Nanobody edits against a PqqD family protein

The site on this PqqD family protein from Thermoplasmata poses a mixed chemical problem. Its helices present methionine, isoleucine and aromatic side chains among acidic and basic ones, beside a strand with backbone groups available for hydrogen bonding. All structures and binding changes described here were computed, and none was measured.

Target sequence: MKKLNLKLKPIRQIDWIEENGLIRLKVIKFRSRLGQWLCRCFKRPNYFFINLDEIGSFIWKKCNGKNTIEEILQELEEKYGKEMMKERLIIFLQMLEKYGYIRYEE

Starting nanobody: QVQLQESGGGLVQAGGSLRLSCAASGSIFSLYNIGWYRQAPGKQRELVAVIEIGRPFYADSVKGRFTISRDNAKNTVYLQMDSLRPEDTAVYYCNAQKYVFVDEHYWGQGTQVTVSS

Predicted starting complex, target first:
Amino acid sequence: MKKLNLKLKPIRQIDWIEENGLIRLKVIKFRSRLGQWLCRCFKRPNYFFINLDEIGSFIWKKCNGKNTIEEILQELEEKYGKEMMKERLIIFLQMLEKYGYIRYEE
Amino acid sequence: QVQLQESGGGLVQAGGSLRLSCAASGSIFSLYNIGWYRQAPGKQRELVAVIEIGRPFYADSVKGRFTISRDNAKNTVYLQMDSLRPEDTAVYYCNAQKYVFVDEHYWGQGTQVTVSS
């Protein structure tokens, strides 16, 4: 497991929408011409949504390149409690980065 | 996608014990946060126990009486329920969540637990 520098600032890299106060990540299925053509031929959308819960939505809104991971963690702990919050935040951010939904500003 | 099948429910006298099982298919269970919820008639579904990031967490009402465990080889999660009380009477549901903070949950069909006095 890679250690994550808490001074890094996560930055959203994909589109999203907000419904009822919750974030829905809009993930593009195919970026290739073949994939796009197949979606058109079968009249299917070239995207799907990933729905974040309340805490995930809060974190996502803070991933604007202006907040360090440490600052986000402090806000999370104040609002939602400290139990396992650091571990949960790190795993969540690592998942988002793995799939390219965020990157980090140095 | 994961499919969940609960078993082990039944009728038991107060002070007795039951062991619930939740077997999963379709995915590797060890990558999920797995838990048990219960719903009594006329009440909202409530958390009983969950294994999150390898750590068990219990509702205050069941601490010391219930034990959640995982057998990765059998792709199964267990809830050992000891010192049962009539207020533990409910339908017990298994729940799986692959990613923390993502609102995608898989539910089993539920298994009835009835504790008589």

Numbering is sequential along each chain, not by an antibody scheme. Initially, the binder's CDR2 lay against target residues from Glu83 to Ile91, while CDR3 reached both the helices and the stretch from Ile50 to Asp53.

The first mutant combined Asn33 to Ser with Phe57 to Lys, and predicted affinity rose. Neither residue at CDR1 position 33 touched the target consistently. In CDR2, Phe57 had rested against target Glu83, whereas lysine formed a salt bridge with it, despite the nearby positive charge of target Arg88. Binder Tyr32 also gained a hydrogen bond to Arg88, and Val100 reached target Ile91. The charge pairing plausibly helped, but the edits were not separated. Both entered the working design.

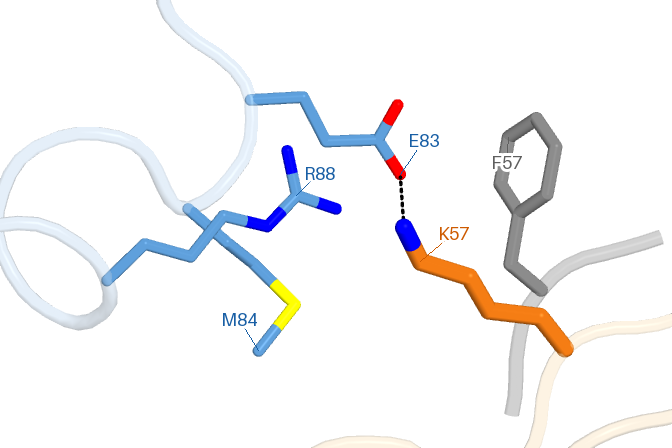
Phe57 to Lys near target Glu83, Met84 and Arg88, with the old side chain gray, the new one orange and target residues blue. Here and below, any dashes link polar atoms that lie close in one sampled model; some don't hold up in repeat predictions, and the text doesn't count them.

Phe101 to Asp, in CDR3, was predicted to impair binding severely. The ring had nestled among target Ile55, Gly56, Ile59, Arg88 and Phe92, while its backbone hydrogen-bonded to that of target Asp53. The mutant could not be placed reliably, but burying a carboxylate in this largely nonpolar pocket would probably be costly.

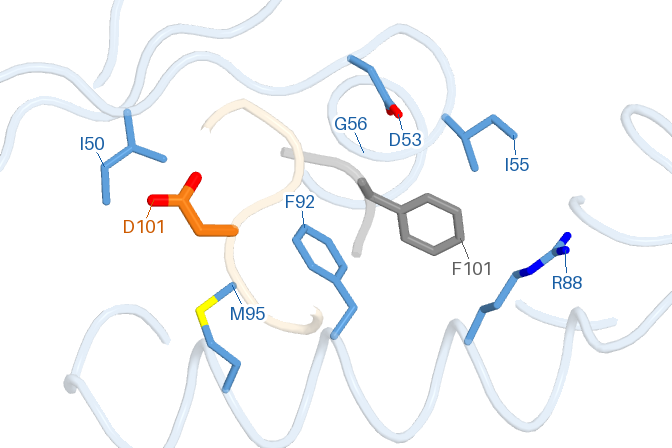
Phe101 to Asp, overlaid on the earlier pose, with target Ile55, Arg88 and Phe92.

With binder Tyr99 to Ile, computed binding went down sharply. This CDR3 tyrosine had leaned on target Met95 and hydrogen-bonded to the target's own Tyr99. Isoleucine lacks both its reach and its hydroxyl, though no dependable pose emerged to show which mattered.

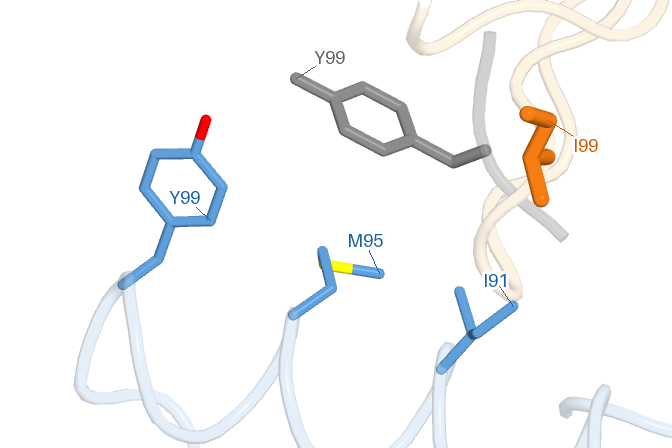
Binder Tyr99 to Ile, overlaid on the earlier pose, with target Ile91, Met95 and Tyr99.

Phe101 to Ile was strongly disfavored by the calculation, and the binder's placement became uncertain. Hydrophobicity alone was apparently insufficient, perhaps because a branched chain cannot reproduce the broad face that the ring offered target Gly56 and Phe92.

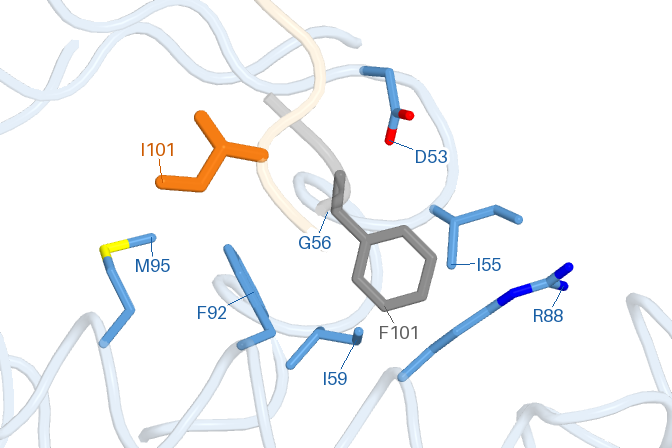
Phe101 to Ile, overlaid on the earlier pose, with target Gly56, Ile59 and Phe92.

Pairing Ile53 to Leu with Phe101 to Gly made predicted affinity fall steeply. In CDR2, Ile53 had covered target Met84 and Ile91. Leucine moved the branch point, while glycine removed the pocket-filling ring altogether. No convincing complex resulted, and the loss could not be apportioned between the edits.

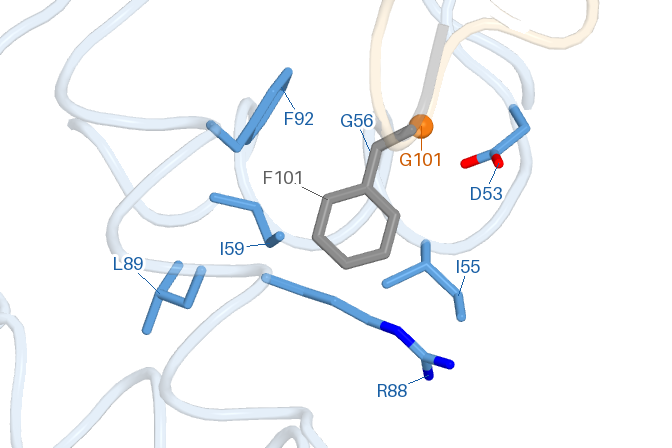
Phe101 to Gly, overlaid on the earlier pose, with target Ile55, Ile59 and Phe92.

Ile53 to Asn, again with Phe101 to Gly, was predicted to be deleterious, though less drastically. Asn53 traded nonpolar packing for a hydrogen bond to target Glu87, and Gly101 kept only the backbone bond to target Asp53. Binder Tyr32 lost its bond to Arg88, and binder Arg55 left Met84. The new hydrogen bond may have helped hold the pose without making up for the lost packing.

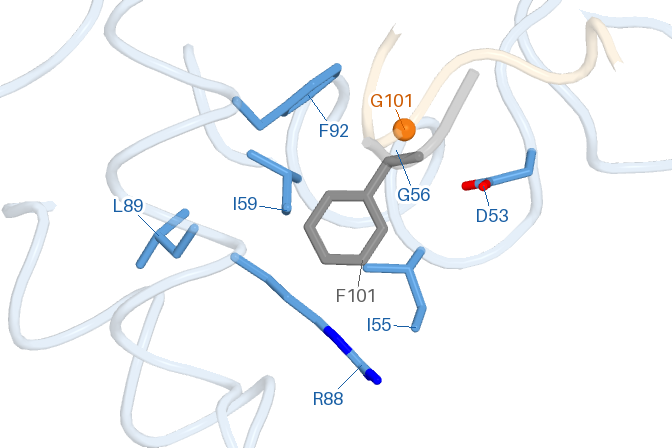
Phe101 to Gly beside target Asp53, Arg88 and Phe92.

Lys57 to Ile left computed binding about the same, so lysine stayed. Isoleucine made no lasting contact, giving up the salt bridge to target Glu83 but also removing a positive charge near target Arg88. These effects may have cancelled, which cautions against crediting that bridge alone for the earlier gain.

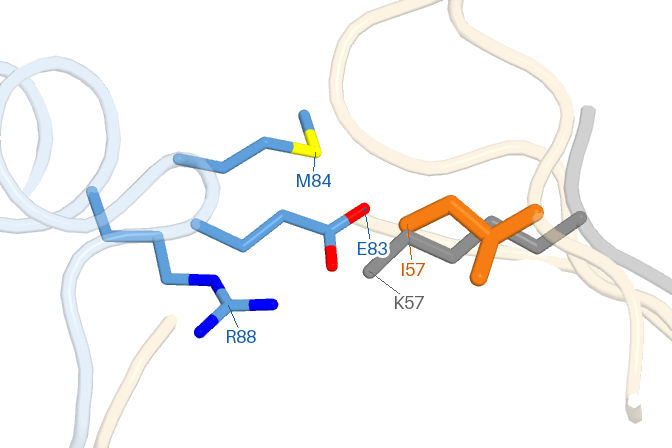
Lys57 to Ile near target Glu83, Met84 and Arg88.

Predicted affinity fell a long way with Phe101 to Val. The model gave no trustworthy arrangement, but valine was presumably too short to span the pocket from target Ile55 to Ile59 and Arg88.

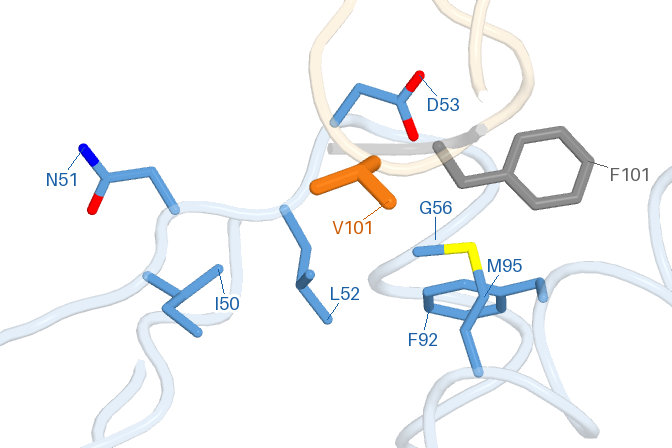
Phe101 to Val with target Asp53, Gly56 and Phe92.

Tyr32 to Arg together with Glu52 to Asp was predicted to impair binding greatly. Both original residues, in CDR1 and CDR2 respectively, had engaged target Arg88. The shorter Asp52 preserved the salt bridge, but Arg32 lost the tyrosine's hydrogen bond and found no stable partner. Repulsion between arginines or a poorer bridge geometry could have contributed.

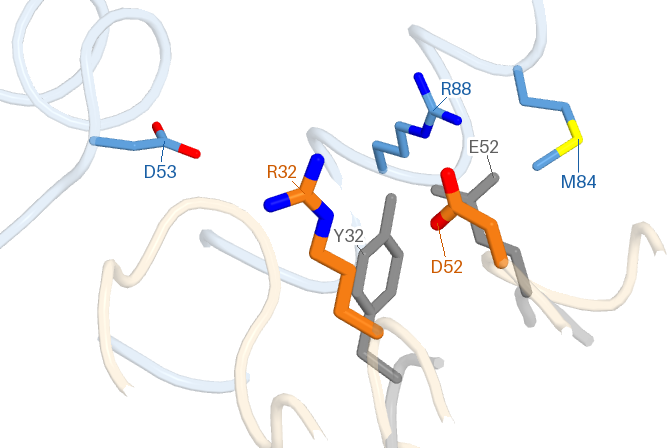
Tyr32 to Arg and Glu52 to Asp with target Asp53, Met84 and Arg88.

Val100 to Pro, in CDR3, was favored by the calculation and joined the working design. Proline touched the same target residues as valine: Arg88, Ile91 and Phe92. Its neighbors adjusted, however, as Phe101 gained target Met85 and Val102 moved from target Ile50 to Phe92. Because proline restricts the backbone, it may have held the loop in a shape that seated the adjacent ring better.

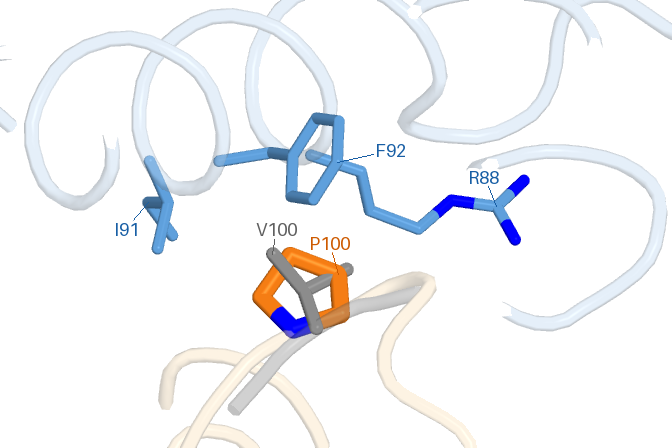
Val100 to Pro against target Arg88, Ile91 and Phe92.

The next mutant carried Glu52 to Trp and Ile53 to Phe, and computed binding went down. In the working design, Glu52 now lay against target Met84, and Ile53 against Met84, Glu87 and Ile91. The aromatics kept those partners, both reached target Arg88, and tryptophan added Glu83. The wider contact did not explain the loss, although crowding or removal of an acid near Arg88 might.

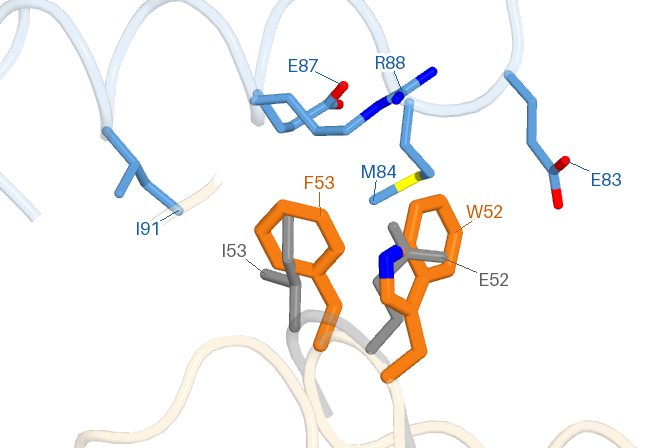
Glu52 to Trp and Ile53 to Phe with target Glu83, Met84, Glu87, Arg88 and Ile91.

Phe101 to Val with Val102 to Leu was predicted to be highly deleterious. The binder shifted, and Val101 retained the backbone bond and some packing but lost target Ile59, Met85 and Arg88. Leu102 spread across target Ile50, Phe92 and Met95, while binder Pro100 lost Phe92. Extra bulk next door apparently could not compensate for an underfilled pocket.

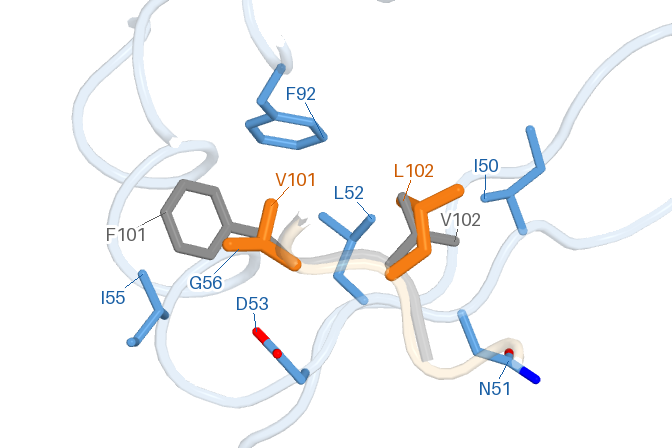
Phe101 to Val and Val102 to Leu with target Ile50, Ile55 and Phe92.

The calculation heavily disfavored Phe101 to Arg and settled on no clear pose. Arginine has length and a flat end, but its charge probably suited neither the nonpolar lining nor the adjacent target Arg88.

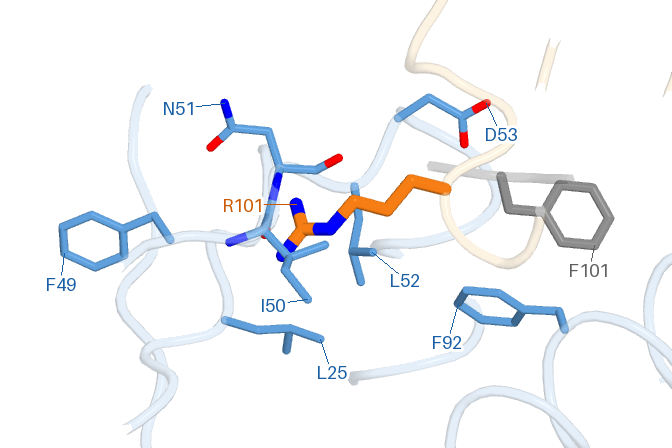
Phe101 to Arg, overlaid on the earlier pose, with target Ile50, Leu52 and Phe92.

Arg55 to Thr, in CDR2, was predicted to be roughly neutral and was not kept. Arginine had lain along target Met84, which threonine only grazed, suggesting that this contact contributed little.

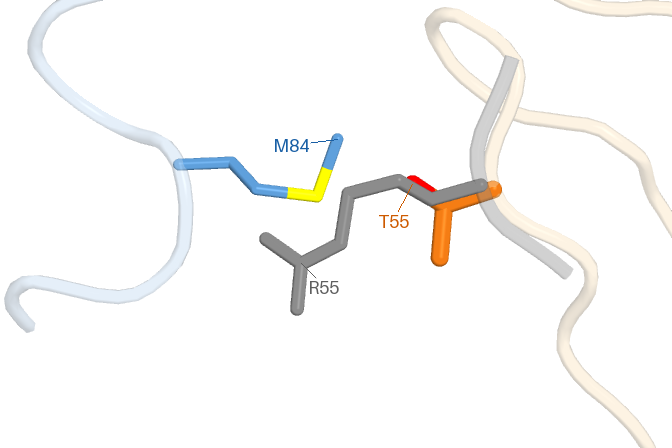
Arg55 to Thr beside target Met84.

Combining Arg55 to Asn with Phe101 to Pro sent computed binding far down, leaving the complex poorly defined. Given the tolerance for threonine beside target Met84, position 101 was the likelier cause, though it was not isolated. Proline lacks both the aromatic ring and the amide hydrogen that backbone pairing with target Asp53 may require.

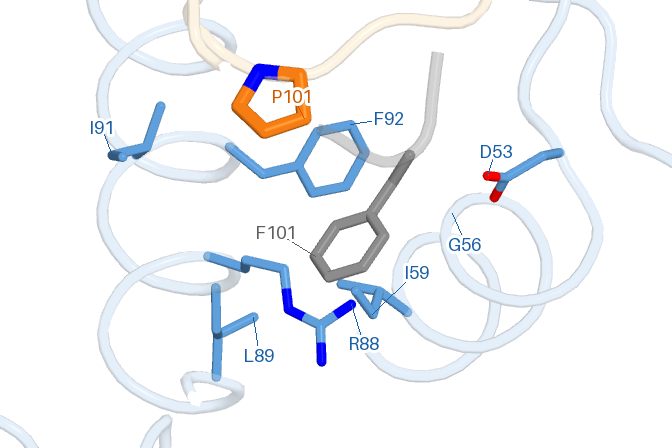
Phe101 to Pro, overlaid on the earlier pose, with target Asp53, Gly56 and Phe92.

With binder Tyr32 to Ser and Tyr99 to Val, predicted affinity fell. Serine lost the packing that Tyr32 now made against target Arg88. Val99 kept target Met95 and added Phe92, which binder Pro100 relinquished. In CDR2, Ile53 gained Arg88 while Glu52 lost Met84. The rearranged contacts seemingly did not replace what the rings had supplied.

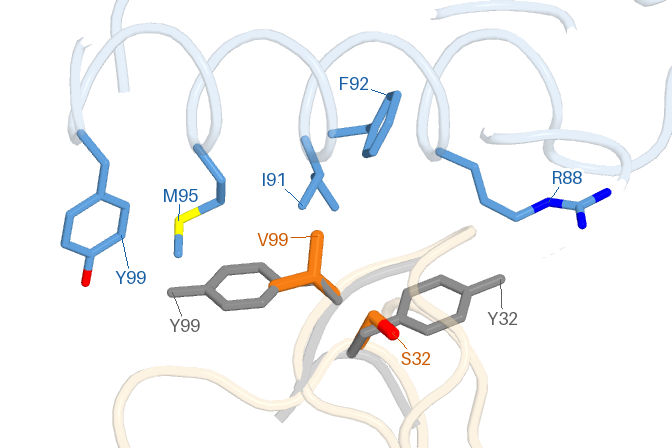
Binder Tyr32 to Ser and Tyr99 to Val with target Arg88, Phe92 and Met95.

Tyr32 to Asp was predicted to impair binding severely. Aspartate replaced packing against target Arg88 with a salt bridge. Binder Ile53 also gained Arg88, and binder Tyr99 hydrogen-bonded to target Tyr99, while Glu52 lost target Met84. The contacts alone did not account for so large a drop. Possibly the ring's cover over Arg88 was worth more than a charge pair that must shed water to form.

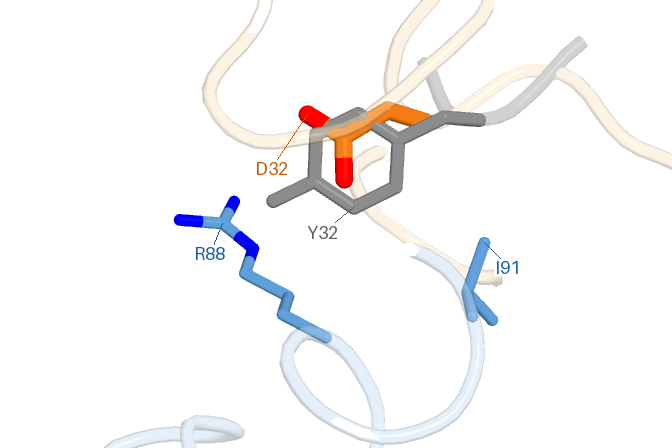
Tyr32 to Asp near target Arg88 and Ile91.

The best design overall carried Asn33 to Ser, Phe57 to Lys and Val100 to Pro. Its interface was modelled with confidence, and its predicted binding was far better than at the start.

Final nanobody: QVQLQESGGGLVQAGGSLRLSCAASGSIFSLYSIGWYRQAPGKQRELVAVIEIGRPKYADSVKGRFTISRDNAKNTVYLQMDSLRPEDTAVYYCNAQKYPFVDEHYWGQGTQVTVSS

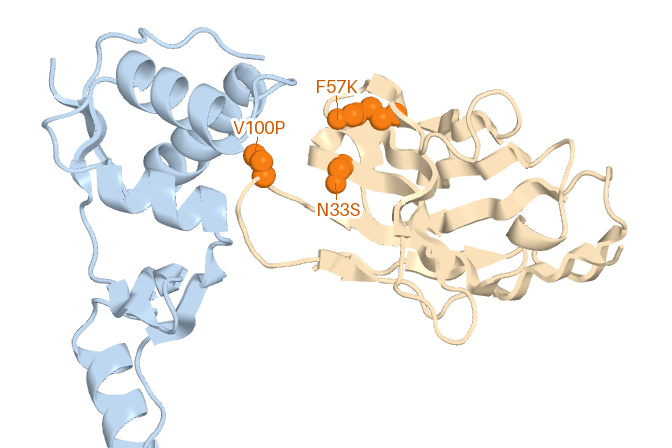
The whole final complex, with the target pale blue, the binder pale orange and side chains that differ from the start as orange spheres.

Taken together, the predictions favored a binder centered on CDR3, with Phe101 filling the pocket between target Ile55, Ile59, Met85, Arg88 and Phe92. Proline was preferred to valine just before it, and the backbones of binder Phe101 and Asp103 paired with target Asp53 and Asn51. Around that core, they favored tyrosine at position 32 against target Arg88 and at position 99 against target Met95. In CDR2, Glu52 and Ile53 were preferred to a pair of aromatics, while positions 55 and 57 each tolerated a substitution. The calculations argued against small, aliphatic or charged replacements for Phe101, against charge at position 32, and against assuming that an added salt bridge or a wider contact repays the loss of a well-seated ring.